Mutational analysis of a nanobody designed against a Bacillales DUF1398 domain-containing protein

Target, a DUF1398 domain-containing protein (possibly a single domain of it): MNVQEVKRISEVSKLERWPYPRTFQALIDAGVTSYRTEVADNFTVYMGEGDRYEDMNSAMAEKSEIADEFHGDEVKSGLVHHQQHRTPYADFLKDMAKAGVHYYIVDMPGRMITYTSGRPGESYAEAIPAFE

Starting nanobody (VHH): QVQLVESGGGLVQAGGSLRLSCAASGFTFSTGVMAWYRQAPGKEREWVAAILIGSGSTRYADSVKGRFTISRDNAKNTVYLQMNSLKPEDTAVYYCNVYEQGGGGLSGDYWGQGTQVTVSA

Predicted structure:
Amino acid sequence: MNVQEVKRISEVSKLERWPYPRTFQALIDAGVTSYRTEVADNFTVYMGEGDRYEDMNSAMAEKSEIADEFHGDEVKSGLVHHQQHRTPYADFLKDMAKAGVHYYIVDMPGRMITYTSGRPGESYAEAIPAFE
Amino acid sequence: QVQLVESGGGLVQAGGSLRLSCAASGFTFSTGVMAWYRQAPGKEREWVAAILIGSGSTRYADSVKGRFTISRDNAKNTVYLQMNSLKPEDTAVYYCNVYEQGGGGLSGDYWGQGTQVTVSA
Repeated sequence: MNVQEVKRISEVSKLERWPYPRTFQALIDAGVTSYRTEVADNFTVYMGEGDRYEDMNSAMAEKSEIADEFHGDEVKSGLVHHQQHRTPYADFLKDMAKAGVHYYIVDMPGRMITYTSGRPGESYAEAIPAFE
Repeated sequence: QVQLVESGGGLVQAGGSLRLSCAASGFTFSTGVMAWYRQAPGKEREWVAAILIGSGSTRYADSVKGRFTISRDNAKNTVYLQMNSLKPEDTAVYYCNVYEQGGGGLSGDYWGQGTQVTVSA
């Protein structure tokens, strides 16, 4: 993973408002194989082959409490709701916290996103569609 | 509901200064991008300046570099645009904008109502 390029992509993609497919491909080209985001505060870690980059500026100032029980049906309905109504990302994270999601992982080669409590069998996964 | 309220616009002579504020409610400044755009009568809306809320990294349009400064006060959920050495060409309605990009391609884009800046010769 080219950490300096990942840093540049992370900043420039937001400042210039790159569509997500462009950002996703640029991260792949920089050697990112996955990234993990903590639902409580949005803290994000990028992972490559044999290395990682912790984005210390990704974290929110306040952390949400994560519900004890995982509800995969609420994860699915929350995704549909926030996609349809284009609601604030911070509100989406609060809904994921209420559904018992501790983090999500994006698998770049597999084009999958998994929402999980971190406990076995407690996850909900969706494909990341190819966008043109 | 996310609301962005701009203030600090007004009439100023060329060479003068103004400070714009954008106060956010229903949204916590922790991730994303705050930006200022402007639109002069009969022209397309153009980007002016941006700040990454997390890192504080900034960008400016070439036409305002060295004259305008964007800054933030996360405790007040407020972003500022300090405008110095104003020119008649800076006359426009100035809009505050928040852009978010989340995991899996979720994104949000929110606009204020605008504040008028008029720079007389």

The site comprised a target helix bearing Glu11, Lys14 and Leu15, the following loop at Arg17 and Trp18, the stretch from Arg86 to Phe92, and nearby strand and loop residues. The binder's CDR1 lay against target Asn42 and Met60 and reached the helix, which CDR2 also covered, while CDR3 extended from target Lys14 and Arg17 to Tyr89, Phe92 and Tyr104. Residues are numbered sequentially along each chain, not by an antibody scheme. All structures and outcomes were computed by a structure prediction model and may not reflect real binding. Each candidate was compared with the parent sequence, meaning the best design up to that point.

Bearing the Ser55→Gly, Gln101→Leu and Leu106→Ser mutations, the binder was predicted to bind less strongly. In the parent sequence, Ser55 had rested against target Asn57, Gln101 had hydrogen-bonded to the backbone of target Trp18, and Leu106 had contacted target Phe92. The candidate could not be placed reliably. Leucine cannot make glutamine's side-chain hydrogen bond and serine offers little nonpolar surface, but the effects were not separated.

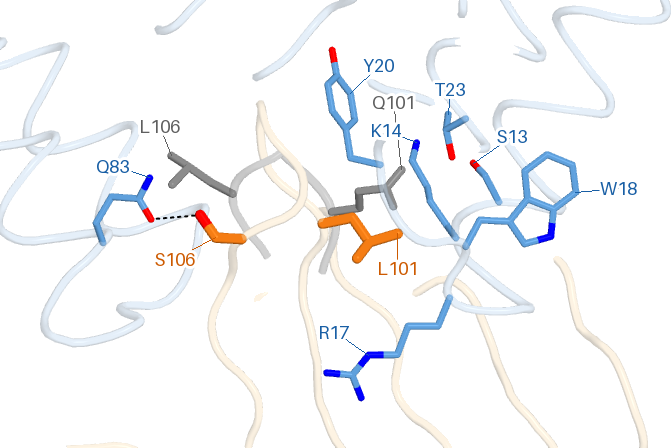
Gln101→Leu and Leu106→Ser, with old side chains in gray, new ones in orange, and target residues including Lys14, Trp18 and Gln83 in blue. In every panel, a dashed line is a polar contact in that particular model; the text goes by what most predictions agree on, which may be fewer bonds.

For Gly104→Ser, Gly105→Gln and Asp109→Asn, the computed outcome was much looser binding than that of the parent sequence. Both glycines had grazed target Tyr20, and Asp109 had formed a salt bridge with target Arg17. No dependable complex emerged. Neutralizing the aspartate was a plausible cause, as was restricting a flexible, glycine-rich part of CDR3.

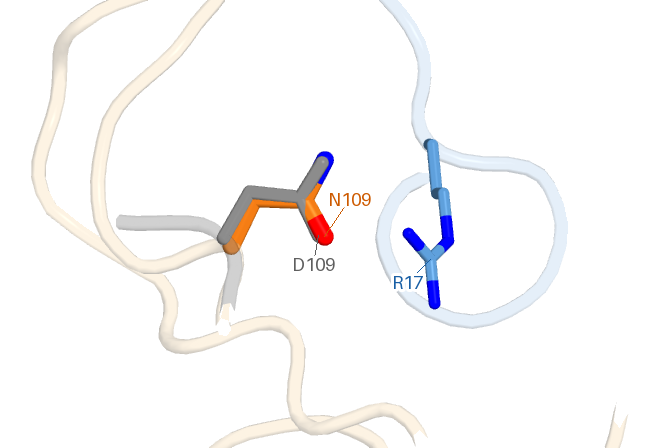
Asp109→Asn laid onto the earlier design's pose, beside target Arg17.

The Arg59→Phe mutant looked like a large step backward in the prediction. This CDR2 arginine had lain against target Leu15, and its replacement left the binding mode uncertain. Although phenylalanine often suits a leucine neighbor, the position may have needed arginine's flexibility or positive charge.

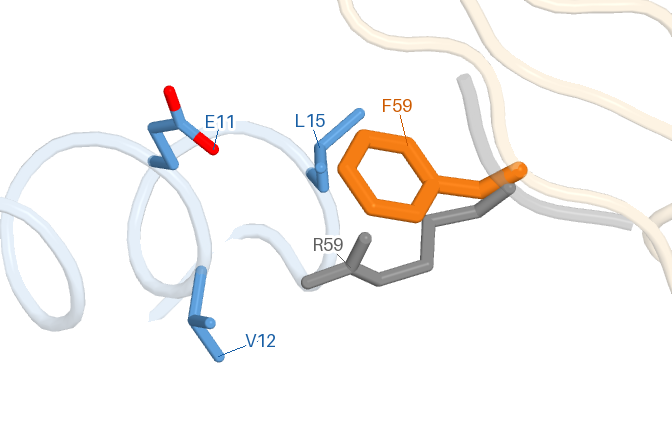
Arg59→Phe superimposed on the earlier design's pose, with target Glu11, Val12 and Leu15.

According to the structural model, Val33→Trp, Leu52→Tyr and Gly103→Ile together greatly decreased binding. Val33 and Leu52 had covered target Lys14 and Leu15, while the Gly103 backbone had hydrogen-bonded to target Tyr104. All three mutations added bulk, suggesting crowding, but no trustworthy arrangement was obtained to show where.

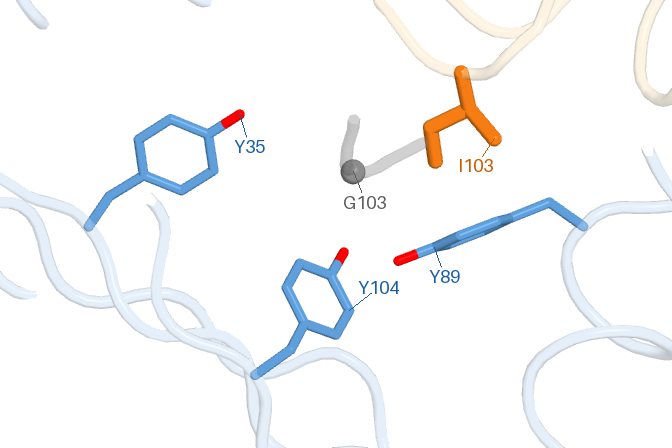
Gly103→Ile laid onto the earlier design's pose, among target Tyr35, Tyr89 and Tyr104.

With Gln101→Trp alone, the binder was expected to bind far less strongly, and its position on the target became uncertain. Like the leucine tried earlier, tryptophan replaced the amide that had bonded to the backbone of target Trp18. Both results were consistent with a preference for a slender, polar side chain here.

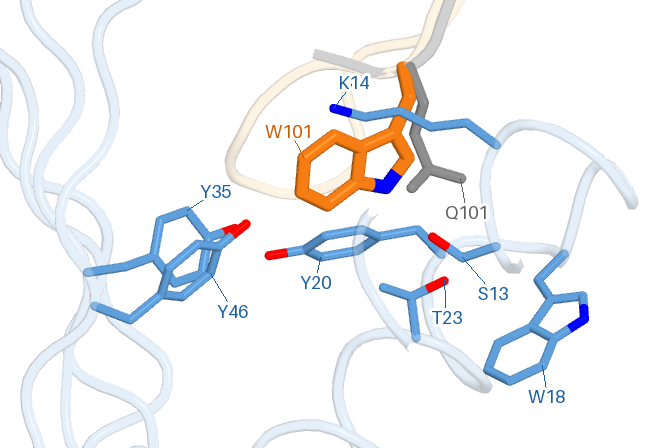
Gln101→Trp with surrounding target residues, including Lys14, Trp18, Tyr20 and Tyr35.

The candidate combining Gly102→His, Gly104→Met and Leu106→Asn was modelled as a looser binder than the parent sequence. The glycines had lightly touched target tyrosines, including Tyr89 and Tyr35, and Leu106 had met target Phe92. New contacts could not be assigned with confidence. Either the added bulk in the loop or the polar replacement for leucine could have been responsible.

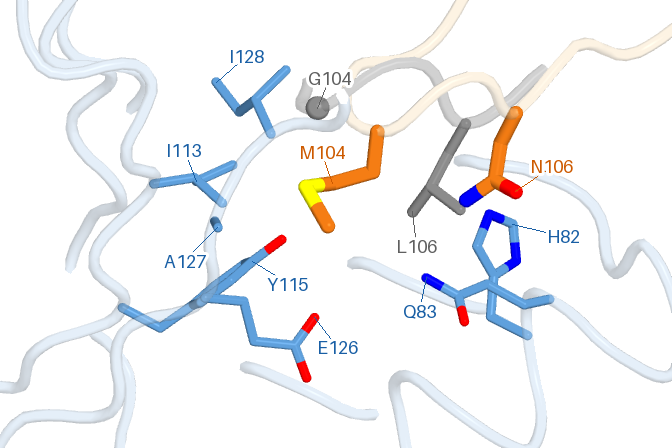
Gly104→Met and Leu106→Asn, with target residues including His82, Gln83, Ile113 and Tyr115.

The Tyr110→Phe mutant looked like an improvement in predicted binding and became the parent sequence. Removing the hydroxyl cost this CDR3 residue its hydrogen bond to the backbone of target Arg86, but the ring now lay along Arg86 and Thr87 as well as Pro88. Elsewhere, binder Thr31 gained a hydrogen bond to target Asn42 and contact with Ser58. Broader packing against the target loop may have outweighed the lost bond.

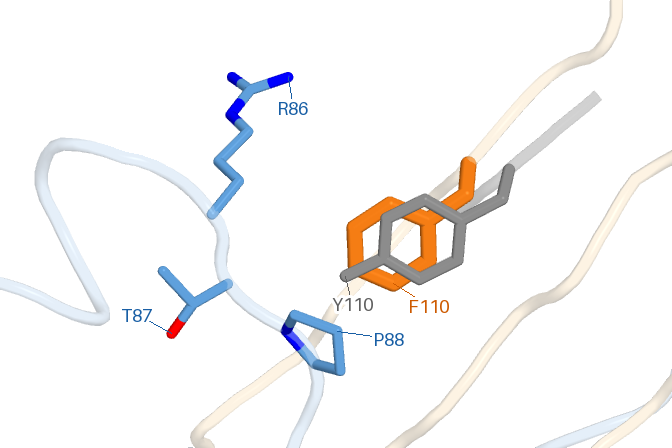
Tyr110→Phe beside target Arg86, Thr87 and Pro88.

In the structural model, Arg59→His, Leu106→Val and Ser107→Tyr sharply decreased binding. In the new parent sequence, Leu106 had nestled among target Leu79, His82, Gln83 and Phe92, Ser107 had grazed His82, and Arg59 still met Leu15. The candidate had no reliable placement. Valine may have been too short to fill the space, although the loss of Arg59 had already been costly with another replacement.

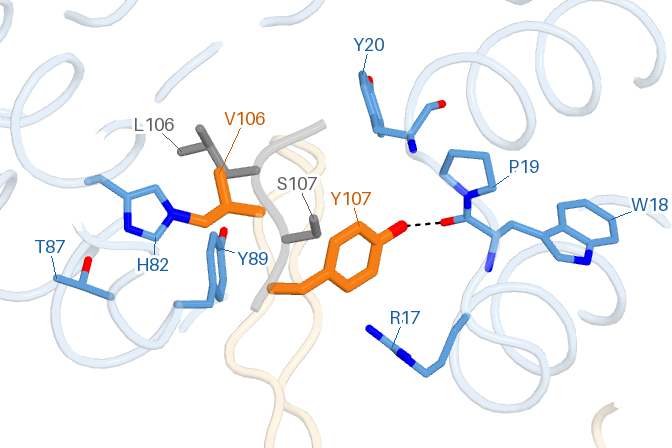
Leu106→Val and Ser107→Tyr, with target residues including Arg17, Tyr20, His82 and Tyr89.

Bearing Thr31→Leu in CDR1, the binder was predicted to bind less strongly. Threonine's hydrogen bond to target Asn42 and contact with Ser58 gave way to leucine packing against Asn42, Met60, Tyr89 and Ala90. Binder Ser57 also gained a hydrogen bond to target Glu11, and binder Glu100 reached target Pro88. In this background, the added contacts apparently did not repay the lost polar interaction.

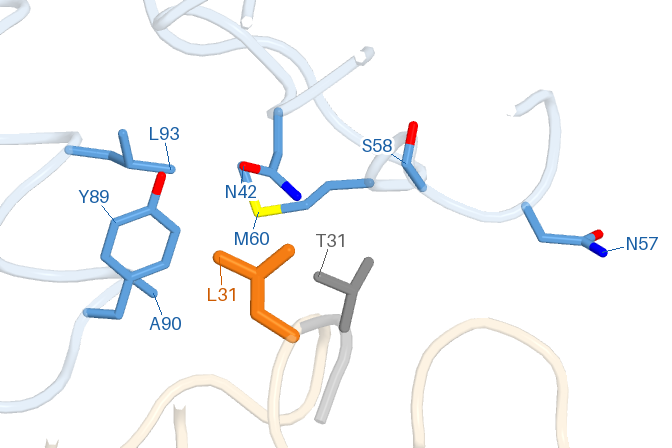
Thr31→Leu among target residues including Asn42, Ser58, Met60 and Ala90.

For Ser55→Asn, Ser57→Leu and Gly108→Ser, computed binding was about on par with the parent sequence, which was retained. The original residues had made little or no contact. Asn55 now hydrogen-bonded to target Glu11, Leu57 lay against target Glu11 and Leu15, and Ser108 bonded to the backbone of target Thr87. These gains may have been offset elsewhere, since binder Thr31 lost its bond to target Asn42 and binder Tyr99 lost contact with target Lys14.

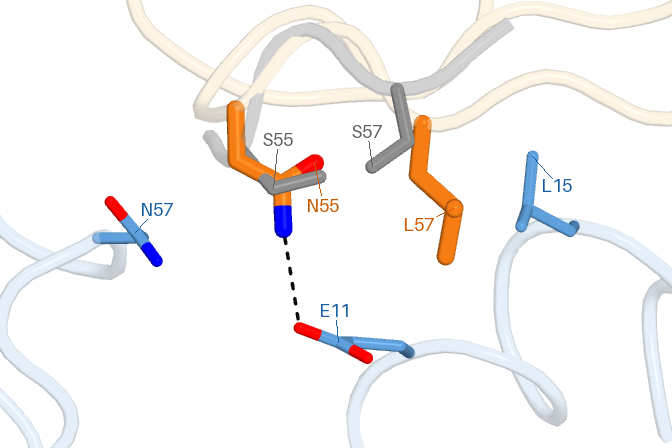
Ser55→Asn and Ser57→Leu with target Glu11, Leu15 and Asn57.

The Phe27→Lys mutant appeared to be a step backward in the model. The lysine kept this CDR1 position's contact with target Pro88 and added a salt bridge to Asp91, while the binder's Gly104 backbone gained a bond to target Tyr35. However, binder Thr31 lost its bond to target Asn42 and its contact with Ser58. Salt bridges near solvent often contribute little, which may explain why this one failed to compensate.

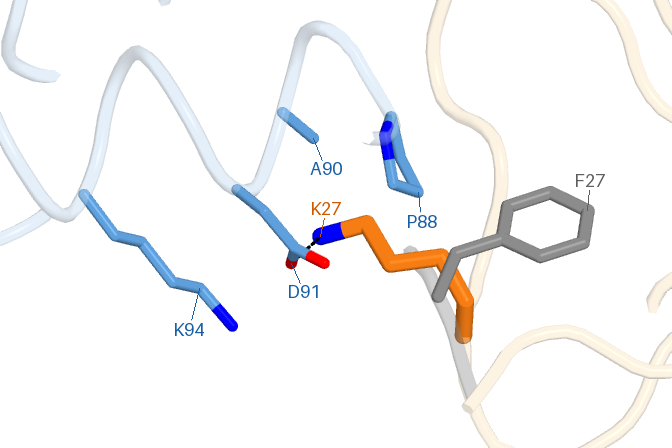
Phe27→Lys near target Pro88, Ala90, Asp91 and Lys94.

According to the structural model, Gly103→Lys greatly decreased binding. Lysine lay against target Tyr35 and Tyr104, but the backbone hydrogen bond to Tyr104 disappeared, as did binder Thr31's bond to target Asn42 and contact with Ser58. Glycine permits backbone angles that other residues disfavor, and the loop may have depended on them.

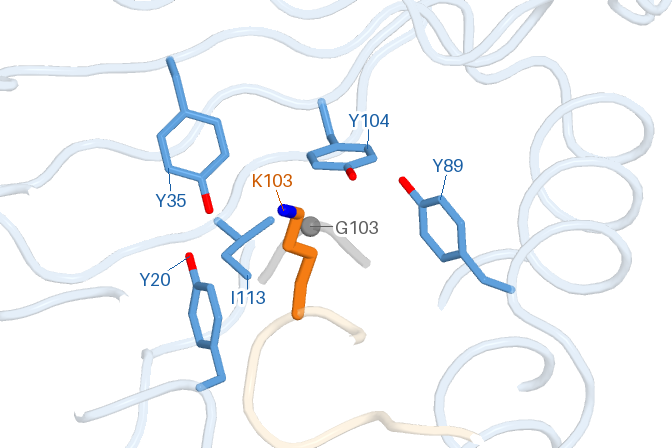
Gly103→Lys among target Tyr20, Tyr35, Tyr89, Tyr104 and Ile113.

Carrying Thr31→Leu, Ser57→Leu and Gly108→Ser, the binder was predicted to bind more strongly, and all three mutations were carried forward. Leu31 exchanged threonine's hydrogen bond for packing against target Asn42, Met60 and Ala90. Leu57 covered target Glu11 and Leu15, where serine had only grazed Glu11. Ser108, unlike glycine, touched target Arg86 and bonded to the Thr87 backbone. A bond from binder Tyr37 to target Arg17 was lost. Because Leu31 had been unfavorable alone and the other two neutral alongside Asn55, the benefit seemed to depend on the combination and could not be assigned to one mutation.

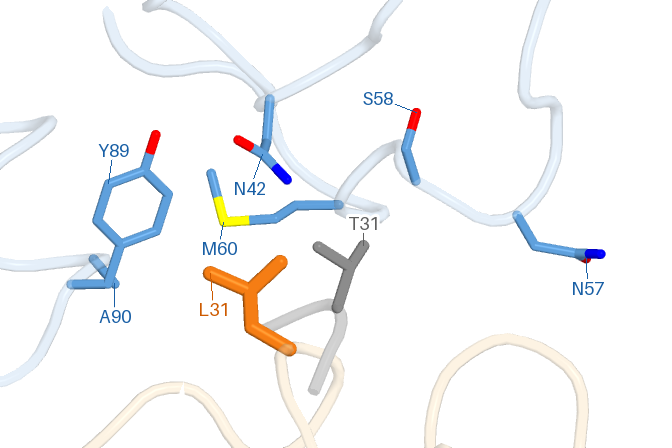
Thr31→Leu with target residues including Asn42, Met60, Tyr89 and Ala90.

For Gly103→Trp, the expected outcome was far looser binding than that of the parent sequence. Tryptophan reached target Leu79, Tyr104, Ile113 and Tyr115 and hydrogen-bonded to Tyr115, while target Pro88 gained contact with binder Glu100 and lost it with Val2. As with lysine, the backbone bond to target Tyr104 was lost, suggesting that loop geometry mattered more than added side-chain contact.

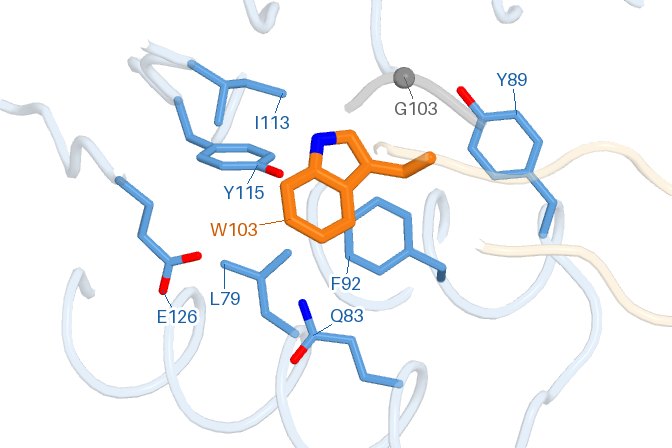
Gly103→Trp with target residues including Leu79, Phe92, Ile113 and Tyr115.

The Ile53→Thr mutant looked essentially neutral in the prediction and was not kept. Neither residue at this CDR2 position contacted the target consistently, which probably explained the tolerance for a smaller, more polar side chain.

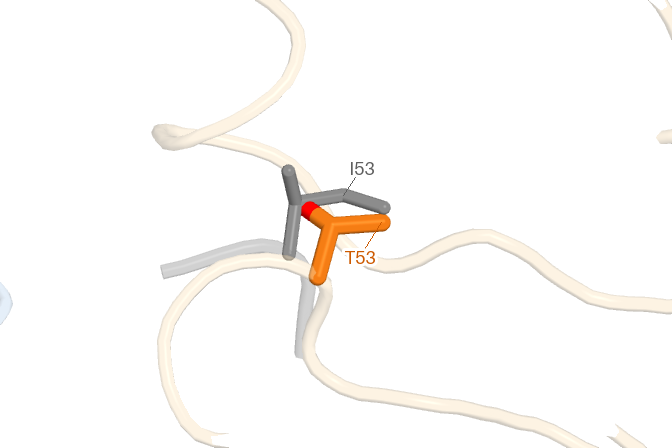
Ile53→Thr, with no target residue close enough to be drawn.

The structural model indicated that Phe27→Leu increased binding, and this candidate became the parent sequence. Both side chains only brushed target Pro88, so the contacts did not explain the gain.

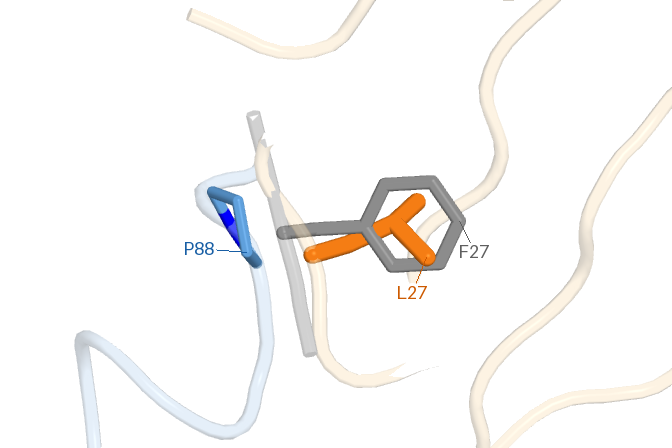
Phe27→Leu beside target Pro88.

Bearing Asp109→Ser, the binder was predicted to bind far less strongly. The salt bridge to target Arg17 was reduced to a marginal contact, since serine is both shorter and uncharged. This isolated mutation agreed with the earlier candidate containing Asn109 and suggested that the negative charge was important.

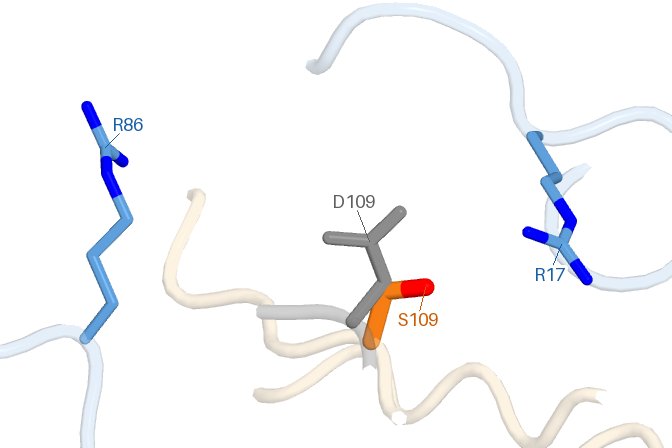
Asp109→Ser with target Arg17 and Arg86.

The best design overall carried Phe27→Leu, Thr31→Leu, Ser57→Leu, Gly108→Ser and Tyr110→Phe. It was predicted to be far better than the starting nanobody, and its interface was modelled with confidence.

Final sequence: QVQLVESGGGLVQAGGSLRLSCAASGLTFSLGVMAWYRQAPGKEREWVAAILIGSGLTRYADSVKGRFTISRDNAKNTVYLQMNSLKPEDTAVYYCNVYEQGGGGLSSDFWGQGTQVTVSA

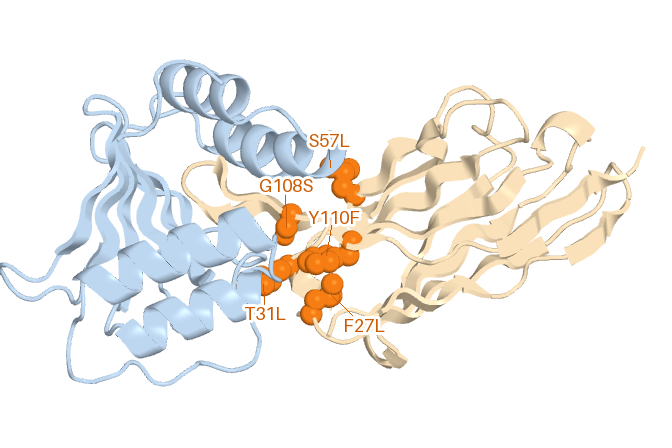
The whole final complex, with the target in pale blue, the binder in pale orange, and side chains that differ from the start as orange spheres.

Taken together, the predictions favored a CDR3 that paired an acidic residue at position 109 with target Arg17 and kept glycine at 103, and probably 104, whose backbones bonded to target Tyr104 and Tyr35, respectively. Along target Arg86 to Tyr89, the favored binder used Ser108 and the unvaried Glu100 to hydrogen-bond to the backbone, and a nonpolar ring at 110 to meet Pro88. It also kept glutamine at 101 and leucine at 106, although the latter was only varied in combination. The target helix was covered by the binder's aliphatic Val33, Leu52 and Leu57, together with Arg59, which formed a salt bridge to target Glu16 in the final model. In CDR1, leucine was favored at 27, and at 31 only alongside Leu57 and Ser108. The predictions disfavored neutralizing binder position 109, placing aromatic rings at 59 or 101, and adding bulk at 103, even where that bulk made new contacts.